Designing a nanobody against GrlR

The target was the negative regulator GrlR from Acinetobacter, or possibly one domain of it: MKDGIFYVVFRNSGHGFGEGTVVINNNKINGGDPNHTYSGHIEDNLVKLTVHKHRKSALSIFDQESNYRINLTFQESGFGFSLKGHVEDNQNITIEADAKFIGELAI

The starting nanobody, numbered sequentially rather than by an antibody scheme, was: EVQLVESGGGVVQPGGSLRLSCVASRINFSGRPFAWYRQTPGNQRDWLATIFSLGFTYYADSVKGRFTVSRDNAKNTVYLQMNSLRPEDTALYYCRDEVYGYWGQGTLVTVSS

Structure prediction before any mutation:
């Protein structure tokens, strides 16, 4: 994935449940939404992401735990990237995402 | 605080169409994802469709191709266009703010011959 600012939407079993913004810089990923922070890195075609729920009462498809590790593979799509994978410790929790480039980083 | 008000429900024959509206107030509507759900008596609410703030849409398999979710940010309104309605689509239809989980009161759709 190229460096930049991306708009991301998340799905679980087809159900679209969340959206956020991430910054990708030198294979590092950082971002958030009103309820979560995202941090991680890219290795080849694999995204390793930690999602931290920063609001205890927030809606989440994740259990009561505050932190989740997610591993996603990605491929190019017409408007950006398509991602799919699972929660690292629970293969039954599938995660899909779509990412759209929305801006350049400051230099 | 979000207030969501659904409207547009009614009685329609099989094969017919309805358009539901969900008007949101007291929020910055354009920055929020919204979803439609439905509920039959004695059952949990089933997710139908989600529309995100930049226009991405996703649908449950049961309604894909028949229902279309859309939004008008100038009117703070989310729509659900329902075509080719079937008796099993009879339910109470809700919209929900997918950031904080606020629900509307629902609008009833009845599909009967």

All the structures and binding effects described here came from computation, and none was measured.

Round one combined two nanobody mutations, p.Arg32Asn in CDR1 and p.Ser53Ala in CDR2. Arg32 only brushed the target's Glu19, while Ser53 hydrogen-bonded to it through both backbone and side chain. The pair scored below the starting design, which stayed as the current lead. No reliable bound structure emerged. Losing the serine hydroxyl was a plausible cause, but the two mutations were not separated.

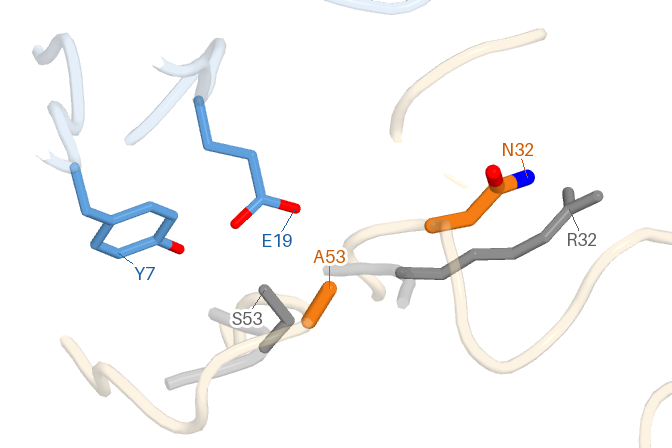
The sites of p.Arg32Asn and p.Ser53Ala near Tyr7 and Glu19, with old side chains in gray, new ones in orange and target residues in blue. Each close-up shows one of several predicted models, with close polar atoms joined by dashes; a bond that most other predictions lack is treated as absent in the text.

Round two tried p.Phe56Trp in CDR2, where the phenylalanine rested against the target's Tyr7, Val9 and Phe79. The predicted effect was positive, and this became the current lead. Tryptophan kept Tyr7 and Val9 and traded Phe79 for Asp98 and Lys100. Its broader ring probably covered more of the target's strands, including the nonpolar stems of those charged side chains.

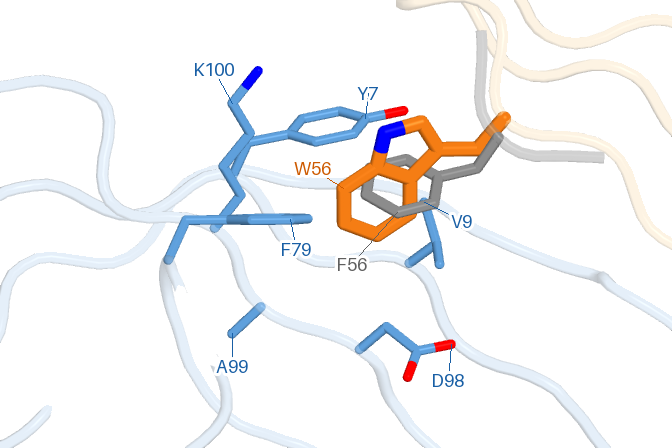
p.Phe56Trp with target residues Tyr7, Val9, Phe79, Asp98 and Lys100.

In CDR3, Tyr100 lay against the target's Arg55, and round three introduced p.Tyr100Arg. The mutation was predicted to be harmless but brought no gain, so it was not kept. Arginine still touched Arg55, putting like charges close together. Perhaps the retained contact, or exposure to water, offset the repulsion.

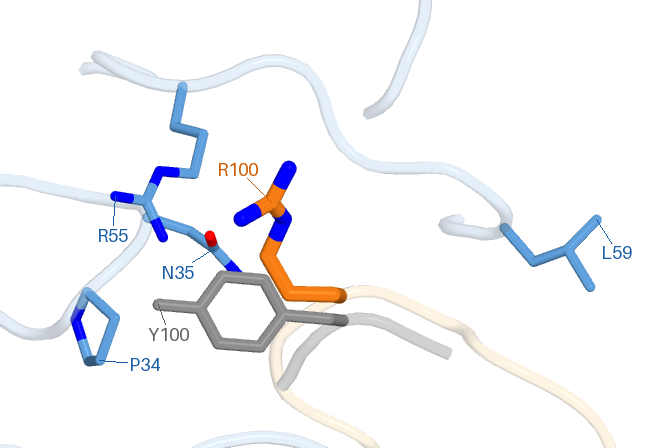
p.Tyr100Arg with target residues Pro34, Asn35, Arg55 and Leu59.

Round four paired p.Phe52Arg in CDR2 with p.Val99Thr in CDR3. Phe52 lay across the target's Val9, Gly16, Gly18 and Glu19, while Val99 touched its Pro34 and made a backbone hydrogen bond to its Asn35. The variant was predicted to bind far worse and was dropped. It could not be placed on the target with confidence. Burying a charge against valine and glycines seemed the likelier problem, though either mutation could have contributed.

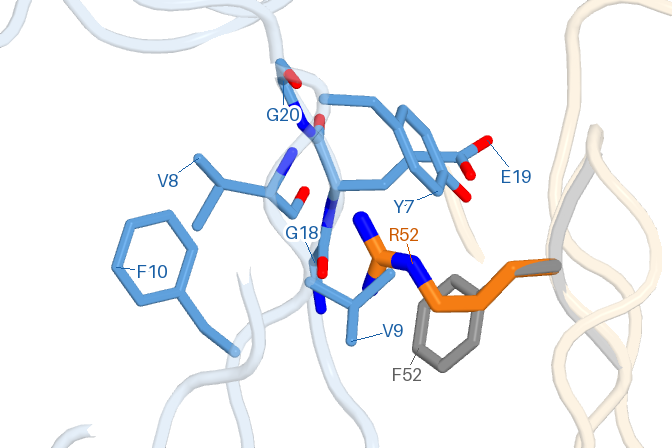
p.Phe52Arg laid onto the earlier design's pose, with target residues Val9, Gly18 and Glu19.

Round five changed that same phenylalanine alone, with p.Phe52Ile. This scored far below the current lead and was discarded. The binding arrangement became uncertain, suggesting that hydrophobicity was not enough. Glycines leave a strand's backbone exposed, and a flat ring can lie on it in a way that a branched side chain cannot.

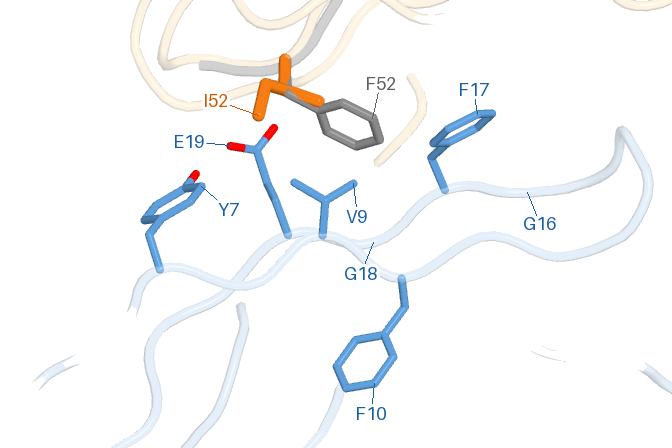
p.Phe52Ile with target residues Val9, Gly16, Gly18 and Glu19.

Round six put a larger ring over that valine and glycine patch, with p.Phe52Trp. The predicted effect was strongly negative, and phenylalanine stayed. No trustworthy complex was obtained. Tryptophan may have been too bulky for the space between the proteins.

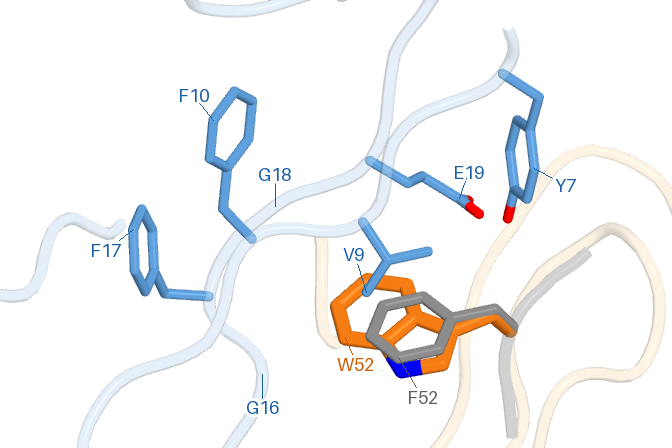
p.Phe52Trp with target residues Val9, Gly16, Gly18 and Glu19.

Round seven tried a smaller ring on the same patch, with p.Phe52His. It was predicted to be very harmful and was rejected. Again the model settled on no convincing arrangement. Histidine is flat but polar, so together these substitutions suggested that the site needed phenylalanine's size, shape and nonpolar character at once.

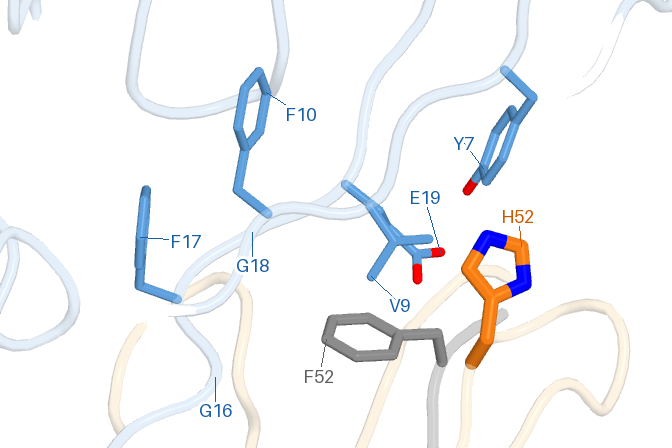
p.Phe52His with target residues Val9, Gly16, Gly18 and Glu19.

In round eight, p.Ser53Thr altered the serine whose backbone and hydroxyl bonded to the target's Glu19. The variant scored level with the current lead and was not adopted. Threonine preserved the hydrogen bonding and added some packing against Glu19. The hydroxyl appeared to be what mattered, with the extra methyl merely tolerated.

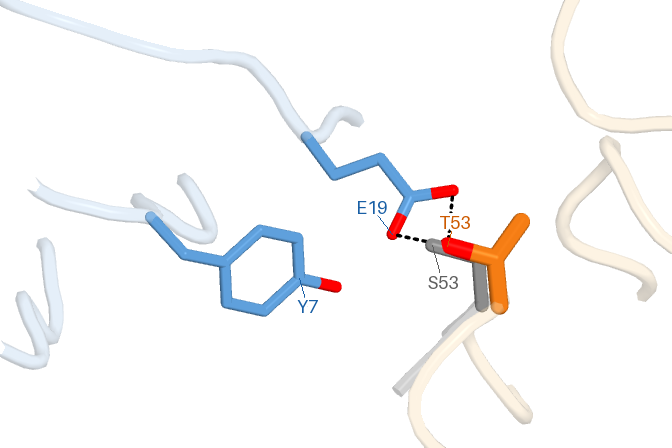
p.Ser53Thr with target residues Tyr7 and Glu19.

Round nine combined p.Gly31Arg in CDR1 with p.Phe52Trp. Gly31 only grazed the target's Glu19, and Phe52 covered the valine and glycine patch. The pair was predicted to bind far worse and was set aside. Its position on the target was unresolved. Tryptophan alone had done similar damage, so all that could be said of the arginine was that it provided no rescue.

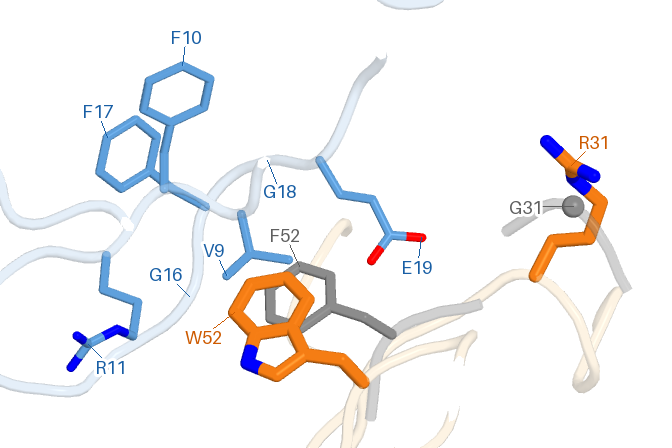
p.Gly31Arg and p.Phe52Trp with target residues Val9, Gly16, Gly18 and Glu19.

Round ten brought p.Trp56Asp together with p.Arg96Met in CDR3. Trp56 spanned the target's Tyr7, Val9, Asp98 and Lys100, while Arg96 hardly reached its Leu59. The predicted effect was negative, and neither was kept. Methionine did settle against Leu59, but aspartate retained only faint contact with Tyr7 and Val9. Losing the large ring probably outweighed anything methionine added.

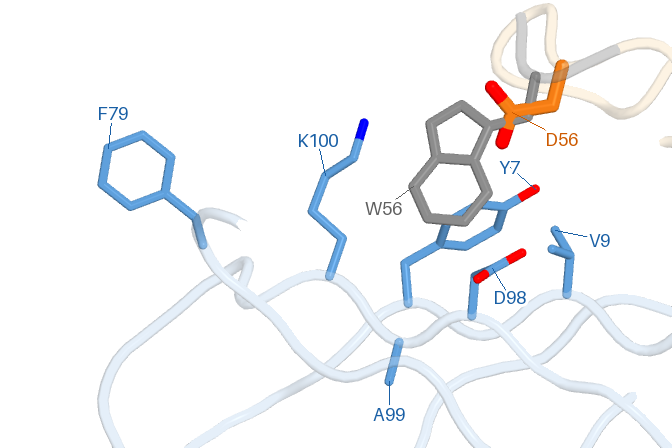
p.Trp56Asp with target residues Tyr7, Val9, Asp98 and Lys100.

Round eleven tested p.Thr50Leu in CDR2, replacing a threonine that hydrogen-bonded to the backbone of the target's Gly16. The variant was predicted to bind better and became the current lead. Leucine gave up that bond and nestled against the target's Arg11 and Gly16, and the surrounding contacts shifted. Binder Phe52 reached Arg11, and framework Trp47 bonded to the backbone of the target's Gly14 while losing its packing against His15. Binder Val99 exchanged its bond to Asn35 for a backbone-to-backbone bond with Leu59, and binder Pro33 eased away from Glu19. The gain may have come from better filling of the space, from this resettling, or from both.

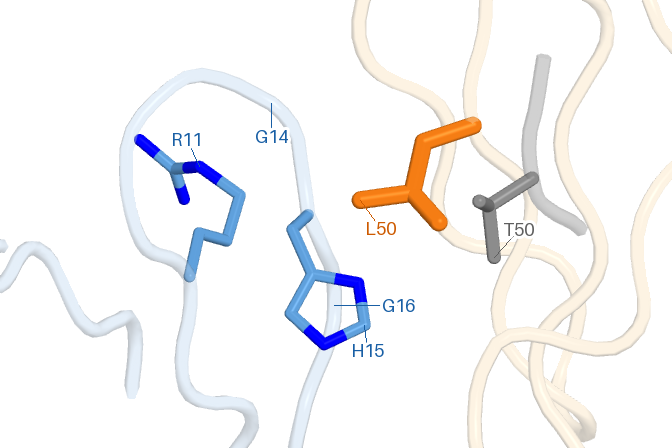
p.Thr50Leu with target residues Arg11, Gly14, His15 and Gly16.

Round twelve made p.Tyr58Ala in CDR2. The tyrosine leaned on the target's Val9, Arg11 and Asp98 and hydrogen-bonded to that aspartate. The mutation was predicted to be severely harmful and was abandoned. No dependable complex remained. Alanine removed ring and hydroxyl together, so the loss could have reflected packing, hydrogen bonding or both.

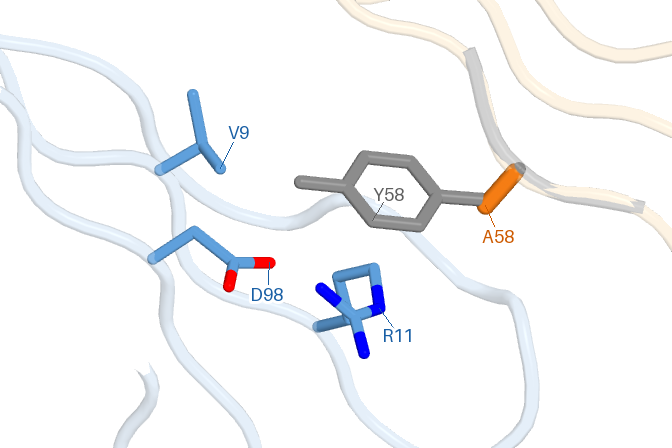
p.Tyr58Ala laid onto the earlier design's pose, with target residues Val9, Arg11 and Asp98.

Round thirteen changed the same tyrosine with p.Tyr58Trp and added p.Gly101Thr at a CDR3 glycine that just skimmed the target's Leu59. This scored far below the current lead and was not retained. The prediction gave no clear binding mode. Tryptophan may have been unable to reproduce the hydroxyl's bond to the target's Asp98, although replacing a flexible glycine could also have disturbed the loop.

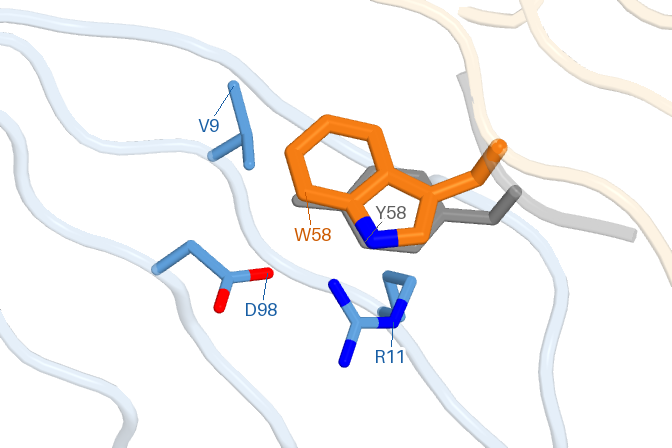
p.Tyr58Trp with target residues Val9, Arg11 and Asp98.

Round fourteen stayed within CDR3, with p.Glu98Asp and p.Gly101Pro. The binder's Glu98 lay against the target's His15 and hydrogen-bonded to it and to the Gly16 backbone, while Gly101 sat at the fringe of Leu59. The pair was predicted to bind worse and was dropped. Aspartate made only glancing contacts, and proline stayed marginal. Binder Pro33 gained contact with Gly16, but Val99 lost its bond to Leu59, Tyr100 left Ser57 and Phe52 left Arg11. The shorter acid probably could not reach its partners, and proline may have reshaped the loop.

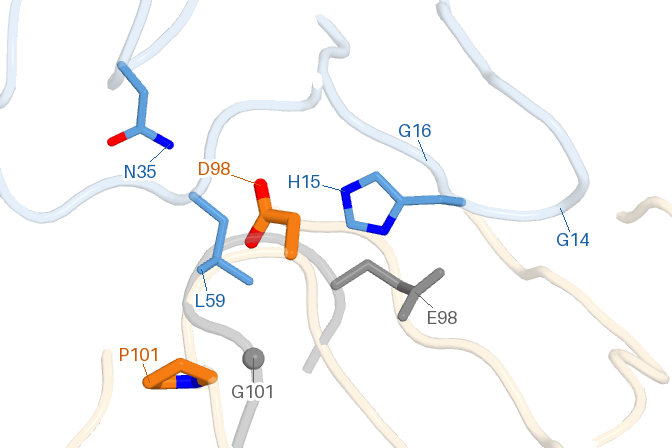
p.Glu98Asp and p.Gly101Pro with target residues His15, Gly16, Asn35 and Leu59.

Round fifteen joined p.Tyr58Asn with p.Tyr100Ile. Tyr58 engaged the target's Val9, Arg11 and Asp98, and Tyr100 by then rested on its Ser57 and Ala58. The predicted effect was heavily negative, so both tyrosines stayed. The complex could not be modelled reliably. Every replacement of Tyr58 had now fared badly, which pointed to that position, though a cost from isoleucine could not be excluded.

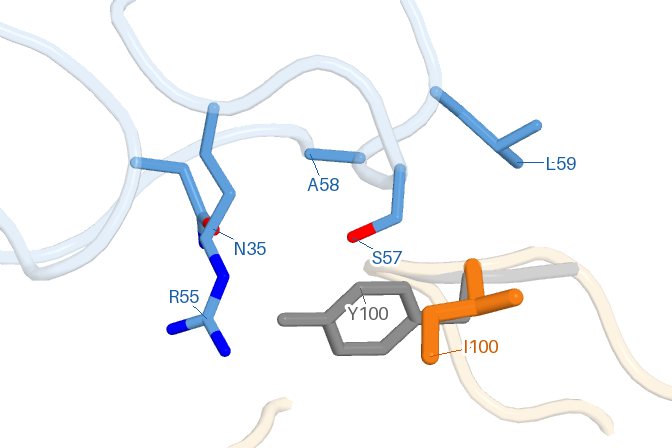
p.Tyr100Ile laid onto the earlier design's pose, with target residues Arg55, Ser57 and Ala58.

Round sixteen returned to the serine bonded to the target's Glu19, with p.Ser53Tyr. The variant scored below the current lead and was left behind. The backbone hydrogen bond survived, but the side-chain bond disappeared. Tyrosine presumably held its hydroxyl too far out, whereas serine and threonine both kept it close to the backbone.

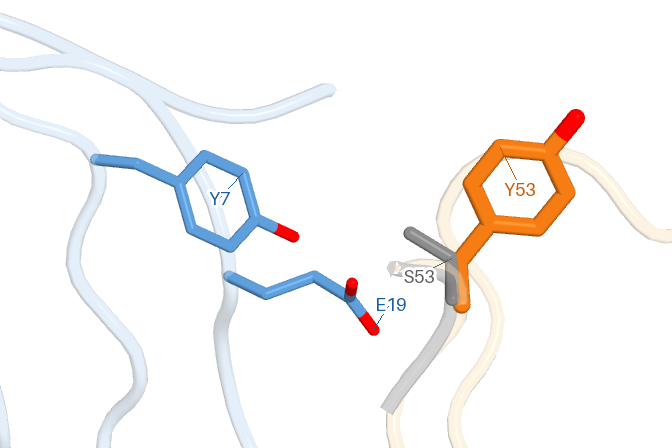
p.Ser53Tyr with target residues Tyr7 and Glu19.

Round seventeen tested p.Glu98Met, at the glutamate that bonded to the target's His15 and Gly16. It was predicted to bind far worse, and glutamate was retained. Methionine only brushed the target's Phe17 and Leu59, and binder Phe52 lost contact with Gly16. Alongside the aspartate variant, this suggested a need for both glutamate's reach and its hydrogen-bonding carboxylate.

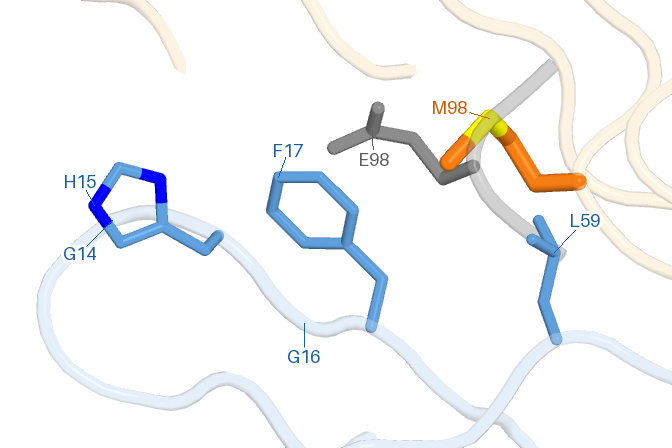
p.Glu98Met with target residues His15, Gly16, Phe17 and Leu59.

Round eighteen combined p.Pro33Ile in CDR1 with p.Val99Thr. Pro33 had only slight contact with the target's Gly16 and Glu19, and Val99 bonded backbone to backbone with its Leu59. The pair was predicted to be helpful and became the current lead. Isoleucine fitted against Gly16, Gly18 and Glu19 on the target, while threonine preserved the existing bond. The new packing was the more visible explanation, but neither mutation was tested alone.

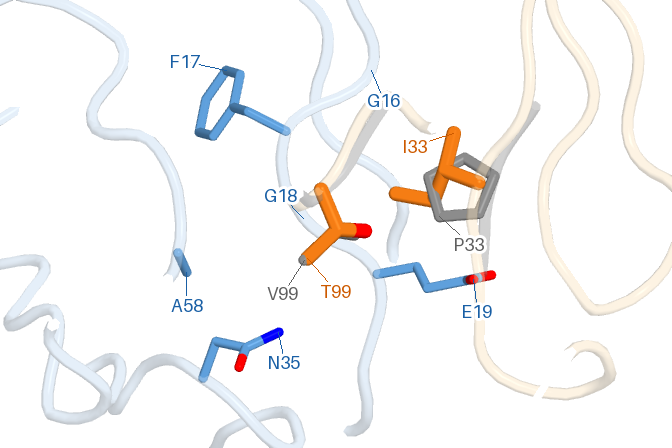
p.Pro33Ile and p.Val99Thr with target residues Gly16, Gly18, Glu19 and Asn35.

Round nineteen tried p.Leu54Val in CDR2, where leucine touched the target's Tyr7. The predicted effect was neutral, and leucine stayed. Valine made the same contact, so a shorter hydrophobic side chain apparently sufficed.

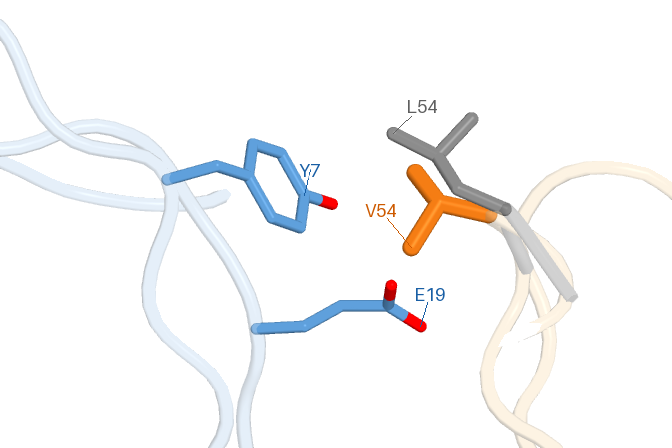
p.Leu54Val with target residues Tyr7 and Glu19.

The best design overall came from round eighteen and carried p.Pro33Ile, p.Thr50Leu, p.Phe56Trp and p.Val99Thr. It was predicted to bind far better than the start, although its modelled interface was only moderately confident.

Its sequence was: EVQLVESGGGVVQPGGSLRLSCVASRINFSGRIFAWYRQTPGNQRDWLALIFSLGWTYYADSVKGRFTVSRDNAKNTVYLQMNSLRPEDTALYYCRDETYGYWGQGTLVTVSS

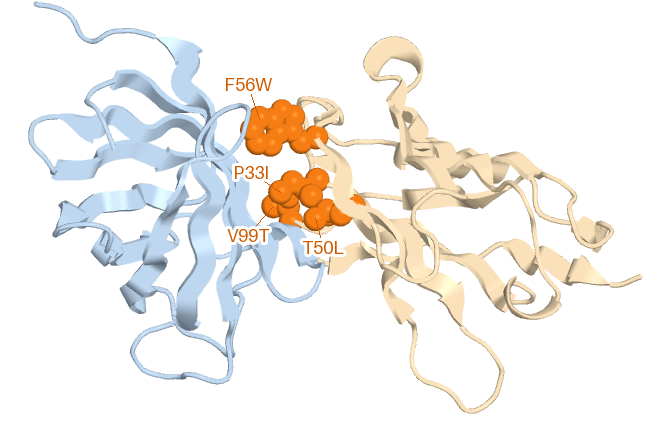
The final complex, with the target in pale blue, the binder in pale orange and side chains that differ from the start as orange spheres.

The predictions favored a binder that covered the target's strands with closely fitted rings and nonpolar side chains. They called for phenylalanine at binder position 52, over the target's Val9 and Gly16, and tyrosine at 58, which finally hydrogen-bonded to both Arg11 and Asp98 of the target. They preferred tryptophan at 56 and leucine at 50, and, less certainly, isoleucine at 33 paired with threonine at 99. Among polar contacts, they favored glutamate at binder position 98 for the target's His15 and Gly16, and serine or threonine at 53 for its Glu19. Position 54 accepted leucine or valine, and position 100 tolerated arginine in an earlier lead.

What the predictions argued against was replacing the binder's Phe52 or Tyr58, even with another aromatic residue, putting a small acid at 56, shortening Glu98 or removing its carboxylate, and losing the short hydroxyl-bearing side chain at 53.